# Side-chain chemistry of a nanobody against a YokE-like PH domain

A surface that mixes hydrophobic and charged groups poses two problems for a binder: covering the nonpolar patches, and offering nearby charges a partner in exchange for the water they lose. The YokE-like PH domain-containing protein presents such a surface to a nanobody. All structures and binding outcomes here are computational estimates, and none has been measured.

Target sequence, possibly one domain of the protein: MGQFRKISSEELFPTEQLGPEIEGTVLFPTPNGMSELQGAYIATSERLFMNVDMGERVYERVVGMHEINGVASEEDTLTITFDIGPIKMVNLNIEDLRVFTDFLQSYIK

Starting nanobody: QVQLVETGGGLVQPGGSLRLSCTASGFTFSDYFMTWYRQAPGKQRELVAVIFEDGVTTNYTDSVRGRFTISRDNTKNMVYLQMNSLKPEDTAVYYCNVFPSTSWGQGTQVTVSS

Predicted structure:
Amino acid sequence: MGQFRKISSEELFPTEQLGPEIEGTVLFPTPNGMSELQGAYIATSERLFMNVDMGERVYERVVGMHEINGVASEEDTLTITFDIGPIKMVNLNIEDLRVFTDFLQSYIK
Amino acid sequence: QVQLVETGGGLVQPGGSLRLSCTASGFTFSDYFMTWYRQAPGKQRELVAVIFEDGVTTNYTDSVRGRFTISRDNTKNMVYLQMNSLKPEDTAVYYCNVFPSTSWGQGTQVTVSS
């Protein structure tokens, strides 16, 4: 339904390296309760681009790697922990999850 | 750390109005969408209204649409909930929050009774 943008090399800082992408289901608060929405995250050596398809628009939040306190995976679930709390993405491809998790762990330390 | 302080609740008759305020700190307020939740006795906390960072994009649960208005002031780190045409069913403790924080304020009690 929604379409997620790509990151062009022109958007990267000079020292920034483009990393993996991952798509899955994000549990997101809506007035109809916690809804399962499609999401896509793109990681770079310096930033995490988080996108959620809300139907009429794609909600995007970009954070620096220094804002991430932890990353964990369990089965097909990714949990990224920020100062304000954890965010989960579920129904992930296992190989993509492993690649994405390893990448984040390399740069948030 | 996330800190949220809700005020403005009280006792009001059906058809009345109240304006709730939420003061937020411990995060960069203007970067996050904000929410109001409510919890009636014996029920699960439910999301009532959402306002995005732009201060214009909003959404509401069906039971309050047209009666409640969420707003924010990014310069003061404040979120508001204007509640009009109140009904006994709106009786609850109201909380603001920032997703995905699990830190909650004490909330503010709204009681609608004749």
């Amino acid at each position: 339904m929604g379409q997620f943008r790509k990151i062009s090399s022109e958007e990267l800082f000079p020292t920034e390296q483009l990393g993996p992408e991952i798509e899955g289901t994000v549990l997101f608060p809506t007035p109809n309760g916690m809804s399962e929405l499609q999401g896509a995250y793109i990681a770079t050596s310096e930033r995490l681009f988080m996108n959620v398809d809300m139907g009429e628009r794609v909600y995007e939040r970009v954070v620096g790697m220094h804002e991430i306190n932890g990353v964990a995976s369990e089965e097909d679930t990714l949990t990224i922990t920020f100062d304000i709390g954890p965010i989960k993405m579920v129904n992930l491809n296992i190989e993509d999850l492993r690649v994405f998790t390893d990448f984040l762990q390399s740069y948030i330390k | 750390q996330v800190q949220l302080v809700e005020t403005g609740g009280g006792l009001v008759q059906p058809g009345g109005s109240l304006r709730l305020s939420c003061t937020a700190s411990g995060f960069t307020f203007s970067d996050y969408f904000m929410t109001w939740y409510r919890q009636a006795p014996g029920k699960q906390r439910e999301l009532v209204a959402v306002i995005f960072e732009d201060g214009v994009t909003t959404n509401y649960t069906d039971s309050v649409r047209g009666r409640f208005t969420i707003s924010r002031d990014n310069t003061k780190n404040m979120v508001y909930l204007q509640m009009n045409s109140l009904k006994p069913e709106d009786t609850a403790v109201y909380y603001c929050n920032v997703f995905p924080s699990t830190s909650w304020g004490q909330g503010t009690q709204v009681t609608v009774s004749s």

Residues are numbered sequentially along each chain, not by an antibody scheme. All mutations are in the nanobody, and the target's residues are labelled as such. Each variant is made from and compared with the template, the best design so far.

## Contacts across the three CDR loops

The first variant combines Asp31Asn and Pro100Thr. Asp31 grazes target Tyr59 and Arg61, while Pro100 in CDR3 lies against the target's stretch from Ile84 to Ile87. The pair is predicted to destabilize the complex. No reliable binding geometry emerges, so new contacts cannot be assigned, though losing proline's rigid, nonpolar ring may contribute.

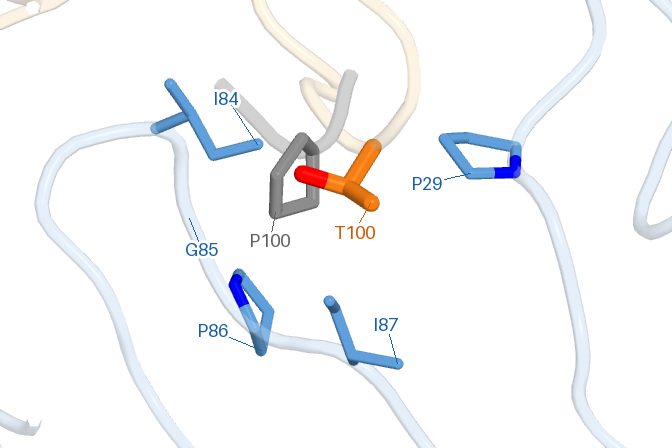
Pro100Thr beside target Pro29 and Ile84 to Ile87, with the old side chain gray, the new one orange and target residues blue. Here and below, any dashes link polar atoms that lie close in one sampled model; only those that persist from model to model count as bonds in the text.

In CDR2, Phe52 rests on target Met54 and Tyr59, and Glu53 hydrogen bonds to that tyrosine. Phe52Met with Glu53Tyr is expected to hurt. The binding geometry is again uncertain, and removing either the aromatic ring or the carboxylate could be responsible.

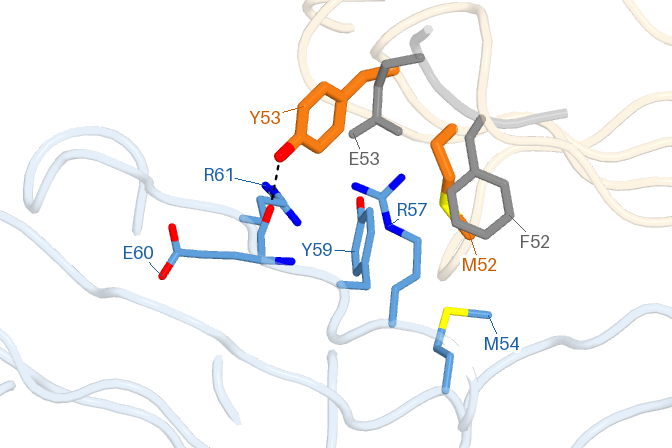
Phe52Met and Glu53Tyr near target Met54, Arg57, Tyr59 and Arg61.

Next, Asp31Thr replaces the lightly engaged aspartate, and Asn59Trp replaces a residue touching target Pro31. This variant is predicted to stabilize the complex and becomes the template. Trp59 spreads over target Thr30, Pro31 and Met54, the Thr31 backbone hydrogen bonds to target Arg61, and Thr57 reaches target Arg57. Added nonpolar burial is a plausible reason, although either mutation may contribute.

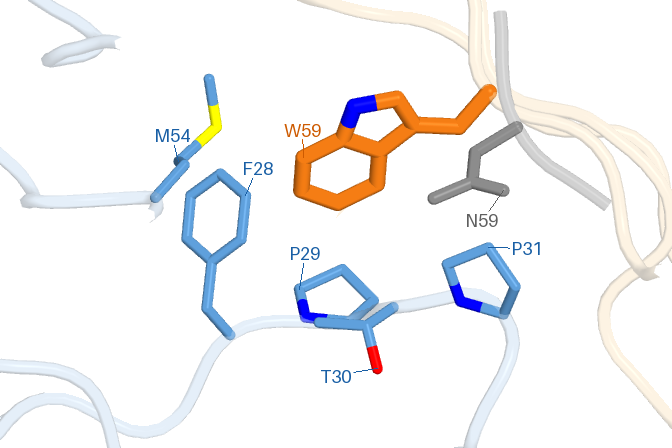
Asn59Trp beside target Phe28 to Pro31 and Met54.

## The aromatic residues of CDR1 and CDR2

Phe27Ser and Phe33Asn remove rings from CDR1, the first contacting target Ile84 and the second target Phe28, Pro29 and Tyr59. Together they are predicted to destabilize the complex greatly. The model finds no dependable arrangement, perhaps because small polar side chains leave these hydrophobic surfaces uncovered.

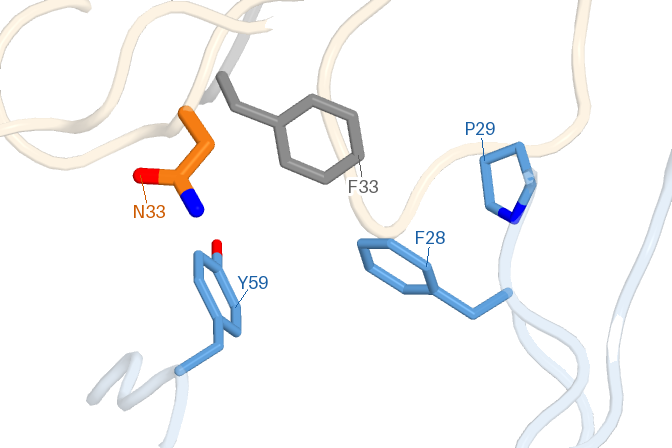
Phe33Asn facing target Phe28, Pro29 and Tyr59.

Another variant carries Phe52Tyr, Asp54Tyr and Ser101Asn. Phe52 sits against target Met54 and Tyr59, whereas Asp54 and Ser101 only brush target Arg57 and Ile84, respectively. The combination is expected to hurt badly. The nanobody cannot be placed with confidence, so the contacts offer no explanation.

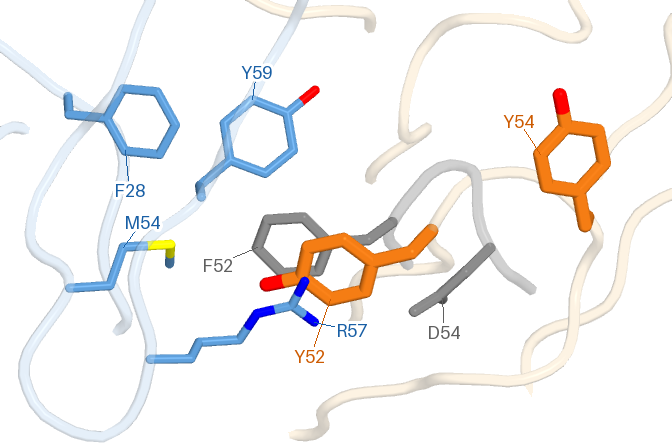
Phe52Tyr and Asp54Tyr near target Phe28, Met54, Arg57 and Tyr59.

Phe27Val and Pro100Leu alter two residues that meet target Ile84, with the proline also covering target Gly85 to Ile87. The prediction is a less stable complex. Val27 still reaches target Ile84, but Leu100 now meets target Phe28 and Ile87, and the nanobody shifts. Hydrogen bonds to target Arg57 and Arg61 disappear, suggesting that hydrophobicity alone cannot substitute for shape.

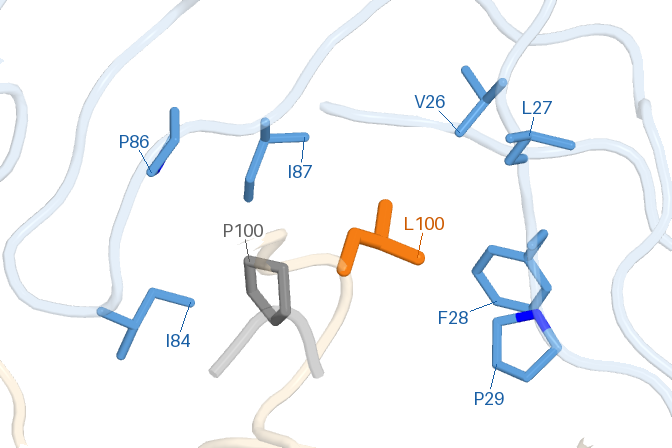
Pro100Leu among target Phe28, Pro29, Ile84, Pro86 and Ile87.

Tyr32Trp, Thr57Glu and Trp59Ile are then introduced together. Tyr32 contacts target Ile84 and hydrogen bonds to target Arg61, Thr57 hydrogen bonds to target Arg57, and Trp59 covers target Thr30, Pro31 and Met54. The variant is predicted to stabilize the complex greatly, and all three mutations pass into the template.

Trp32 nestles against target Phe82, Ile84 and Ile87 and hydrogen bonds to target Asp83, which also gains Phe27 and Thr28 as partners. An indole suits such a place because it joins a broad nonpolar face to a hydrogen bond donor. Glu57 forms a salt bridge with target Arg57, and Ile59 keeps hold of target Thr30 and Pro31. How the gain divides among the mutations is unknown.

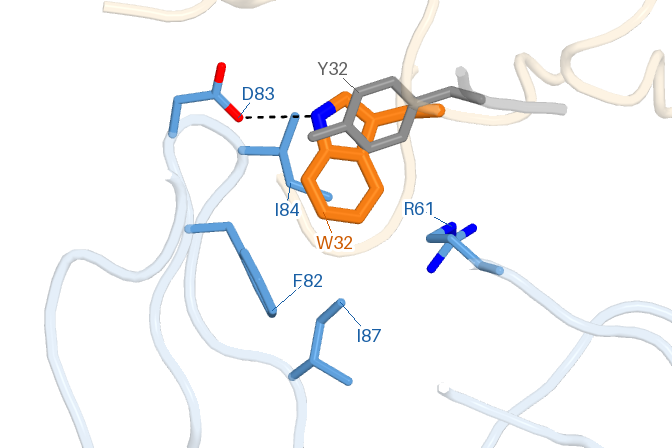
Tyr32Trp with target Arg61, Phe82, Asp83, Ile84 and Ile87.

## CDR1 and the target's Asp83 region

Gly26 lies at the fringe of target Asp83, and Phe27 leans on target Asp83 and Ile84. Gly26Glu with Phe27Val is expected to hurt severely. Both new side chains make only glancing contact. Valine probably covers too little surface, and glutamate may be repelled by the target's aspartate.

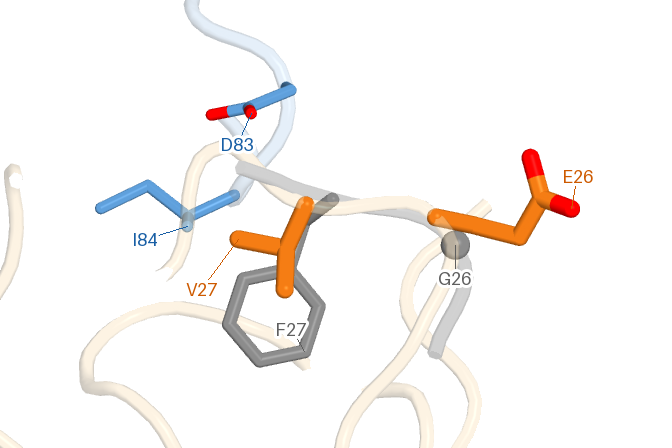
Gly26Glu and Phe27Val beside target Asp83 and Ile84.

Thr31Trp and Trp32Asp move the indole back by one position. In the template, Thr31 skims target Arg61, Val63 and Glu67, while Trp32 engages target Phe82 to Ile84 and Ile87. A large destabilization is predicted. Trp31 finds target Phe28, Met50, Tyr59, Arg61 and Ile87, but Asp32 scarcely engages, and Phe27 loses target Asp83. The new contacts apparently do not repay what is given up.

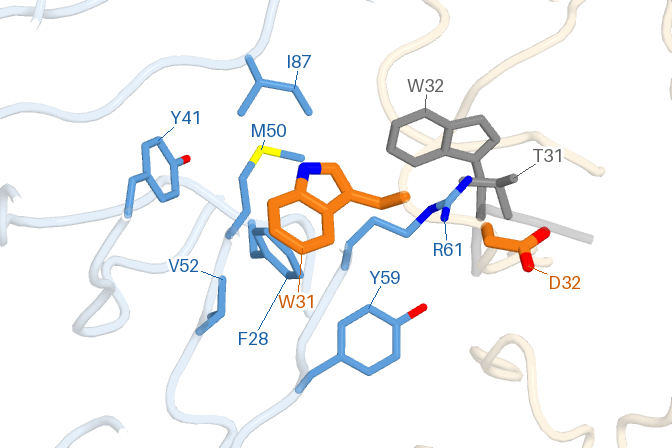
Thr31Trp and Trp32Asp near target Phe28, Met50, Tyr59, Arg61 and Ile87, with the old binder laid onto the new pose.

Phe27Lys, Thr31Lys and Val50Asn replace, in order, the ring on target Asp83 and Ile84, the threonine near target Glu67, and a valine touching target Pro29. This set is expected to hurt greatly. Lys27 and Lys31 form salt bridges with target Asp83 and Glu67, yet Thr28 and Trp32 lose their hydrogen bonds to that aspartate, and Asn50 makes little contact. Surface ion pairs compete with water and may be poor compensation for lost packing.

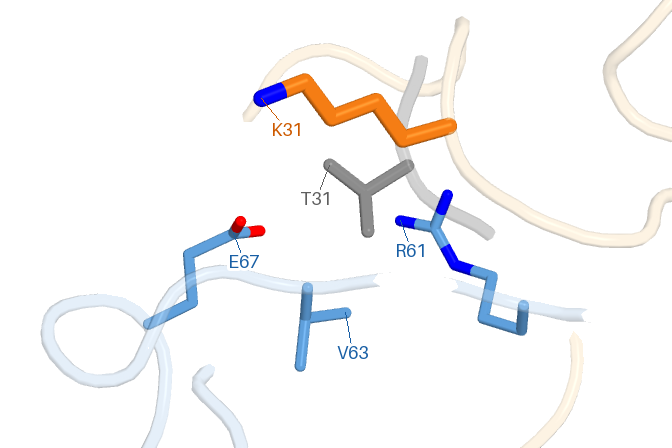
Thr31Lys beside target Arg61, Val63 and Glu67.

## CDR3 and the polar contacts around the site

Glu57Asp shortens the acid paired with target Arg57, and Ser101Thr modifies a residue whose backbone hydrogen bonds to that of target Ile84. Predicted stability is essentially unchanged, and the template is retained. Both interactions survive, as is reasonable when the charge is conserved and the hydrogen bond belongs to the main chain.

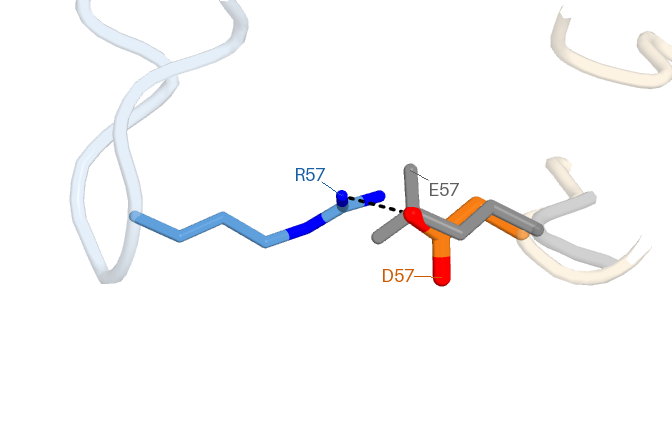
Glu57Asp facing target Arg57.

The following variant repeats Glu57Asp and Ser101Thr and adds Phe99Gln, removing a ring from target Leu27 and Met34. It is predicted to destabilize the complex. Gln99 turns toward target Arg61 and Ile84, and Thr101 loses its backbone hydrogen bond. Because the other two mutations were neutral together, Phe99Gln is implicated, probably through abandonment of the hydrophobic patch.

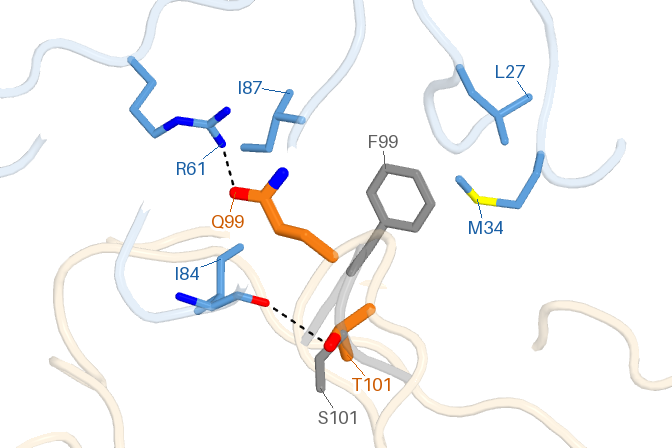
Phe99Gln and Ser101Thr with target Leu27, Met34, Arg61, Ile84 and Ile87.

Phe27Tyr adds a hydroxyl to the ring on target Asp83 and Ile84, while Thr31Asn changes the loose contact near target Glu67. The pair is expected neither to help nor to hurt, and is not carried forward. Tyr27 preserves the ring's contacts. Asn31 gains a hydrogen bond to target Glu67, which may merely replace one with water.

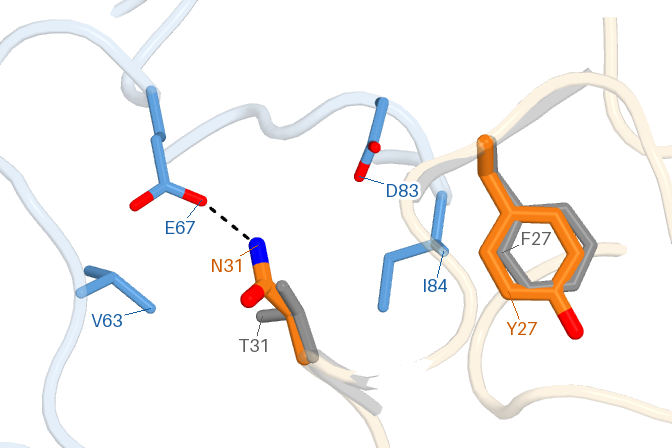
Phe27Tyr and Thr31Asn near target Val63, Glu67, Asp83 and Ile84.

Val50Ile, Phe99Arg and Ser101Thr affect the contacts with target Pro29, the target's Leu27 and Met34 patch, and the target Ile84 backbone, respectively. The complex is predicted to be much less stable. Ile50 hardly meets the proline, Arg99 moves to target Ile84 and Ile87, and Thr101 disengages. Glu53 also loses its salt bridge with target Arg61. As with glutamine, a polar residue at 99 seems to unsettle CDR3, though Val50Ile may share the cost.

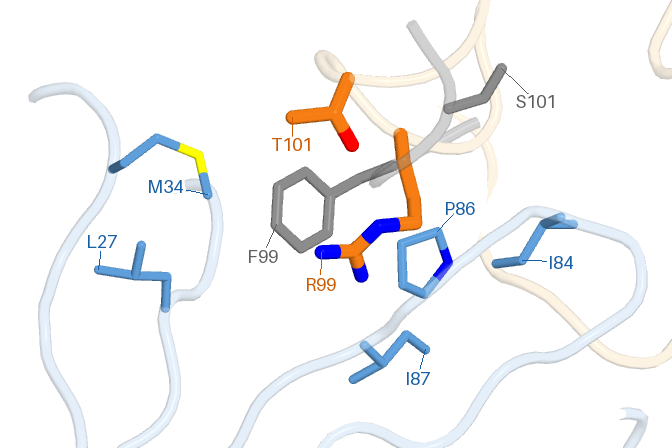
Phe99Arg and Ser101Thr with target Leu27, Met34, Ile84, Pro86 and Ile87.

Thr28 hydrogen bonds to target Asp83 through both backbone and side chain, and Val98 touches target Ile84. Thr28Tyr with Val98Tyr is expected to hurt considerably. Tyr28 gives up those bonds. Tyr98 hydrogen bonds to the target Ile84 backbone, but Pro100 and Ser101 lose their hold on that residue, which suggests crowding.

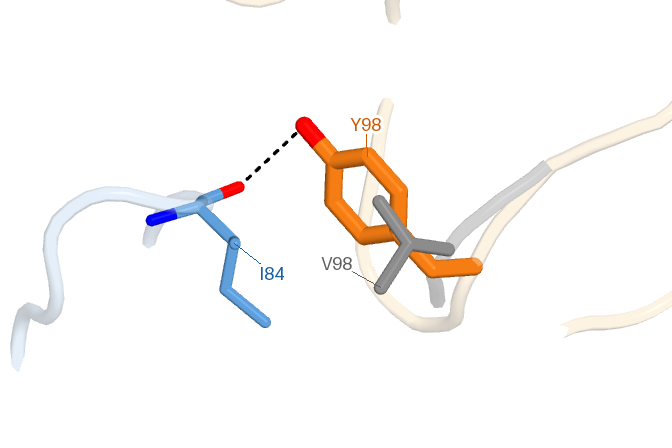
Val98Tyr against target Ile84.

## Positions 31, 32, 53 and 59 and their neighbors

Thr31Ile, Glu53Arg and Phe99Trp come next. Thr31 lies loosely by target Val63 and Glu67, Glu53 bonds to target Tyr59 and Arg61, and Phe99 covers target Leu27 and Met34. The variant is predicted to destabilize the complex. Ile31 sits more closely against its neighbors and Trp99 adds target Pro29, but Arg53 trades its partners for the backbone of target Glu60, and Phe27 and Thr28 release target Asp83. Reversing the charge next to an arginine is a plausible cause.

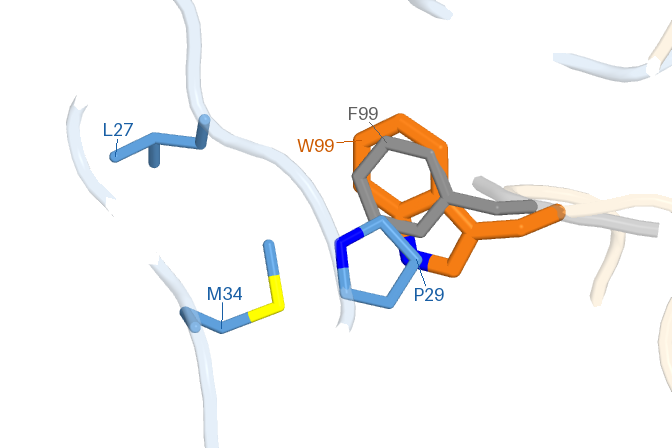
Phe99Trp against target Leu27, Pro29 and Met34.

Thr31Leu, Ile59Ala and Ser101Asp change the same peripheral threonine, the isoleucine on target Thr30 and Pro31, and the serine bonded to target Ile84. They are expected to hurt greatly. Leu31 contacts target Val63 and Glu67, but Ala59 reaches only the proline, Asp101 has no lasting partner, and Phe27 and Thr28 again leave target Asp83. Losses at several points probably outweigh the leucine's packing.

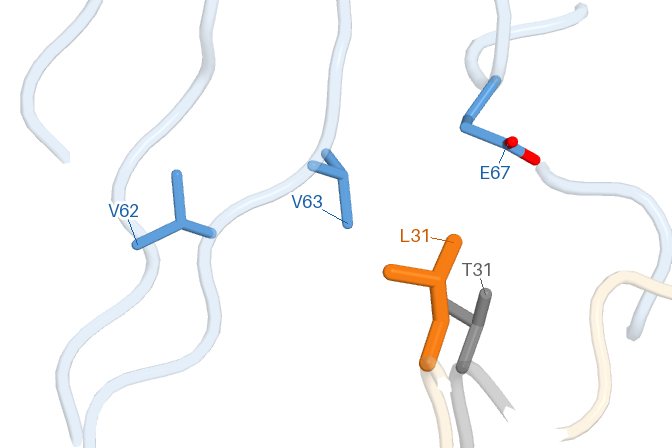
Thr31Leu beside target Val62, Val63 and Glu67.

Glu53Val removes the carboxylate serving target Tyr59 and Arg61, and Ile59Asp puts one in place of the hydrocarbon on target Thr30 and Pro31. Strong destabilization is predicted. Val53 only grazes the tyrosine, Asp59 keeps only the proline, and Thr28 loses its bonds to target Asp83. The acid seems useful only where a complementary partner awaits it.

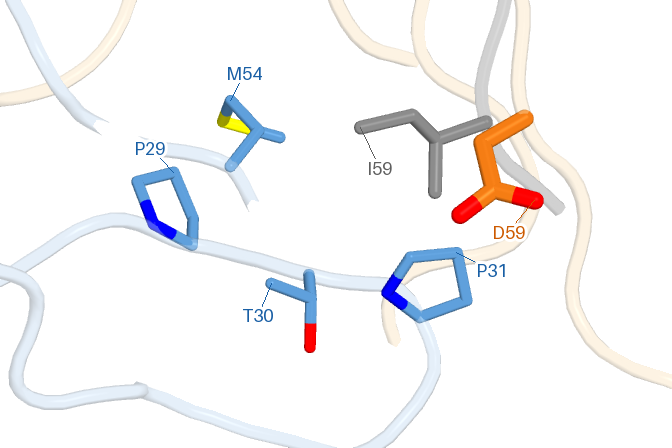
Ile59Asp near target Pro29, Thr30, Pro31 and Met54.

Trp32Tyr and Ile59Asn restore two starting residues, replacing the indole around target Phe82 to Ile87 and the isoleucine on target Thr30 and Pro31. This is expected to hurt badly. Tyr32 returns to target Arg61 and Ile84, Asn59 touches only target Pro31, and Phe27 and Thr28 part from target Asp83. Since Glu57 remains, its presence alone appears insufficient to sustain the earlier gain.

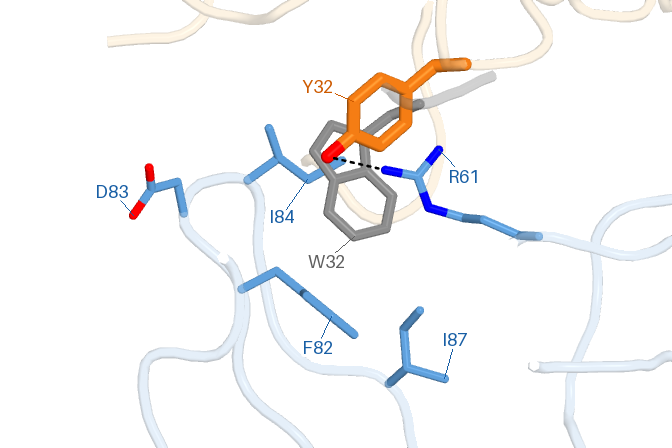
Trp32Tyr with target Arg61, Phe82, Asp83, Ile84 and Ile87.

## The interface as a whole

The best design carries Asp31Thr, Tyr32Trp, Thr57Glu and Asn59Ile. Its interface is modelled with confidence, and the complex is predicted to be far more stable than the starting one.

Final nanobody: QVQLVETGGGLVQPGGSLRLSCTASGFTFSTWFMTWYRQAPGKQRELVAVIFEDGVETIYTDSVRGRFTISRDNTKNMVYLQMNSLKPEDTAVYYCNVFPSTSWGQGTQVTVSS

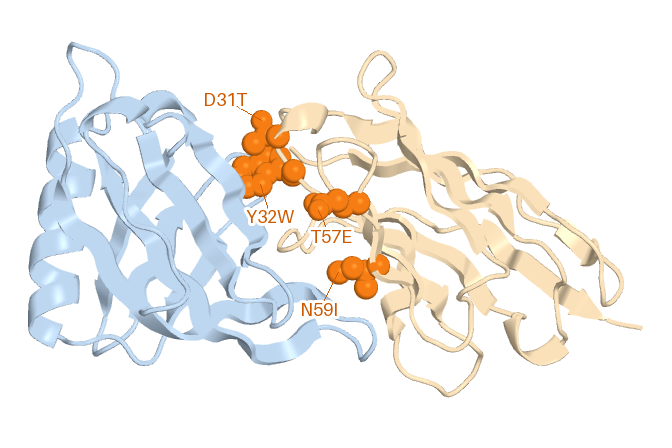
The final complex, with the target pale blue, the nanobody pale orange and side chains that differ from the start as orange spheres.

Because mutations were tested in groups, preferences at single positions are inferences. Around the target's Phe82 to Ile87 segment, the predictions favor tryptophan at nanobody position 32, phenylalanine or tyrosine at 27, threonine at 28 to bond with target Asp83, and compact Val98 and Pro100. Serine or threonine at 101 can maintain the backbone hydrogen bond.

Along the target's Leu27 to Met34 stretch, they favor nonpolar cover from nanobody Phe33, Val50, Ile59 and Phe99, with Phe52 extending to target Met54 and Tyr59. Acids are favored where they meet arginines: Glu53 for target Arg61, and glutamate or aspartate at 57 for target Arg57. Position 31 accepts threonine or asparagine.

The predictions argue against polar replacements on the hydrophobic patches, bulky residues at 28 and 98 together, loss of the acid at 53, and new contacts gained at the expense of those around target Asp83 and Ile84.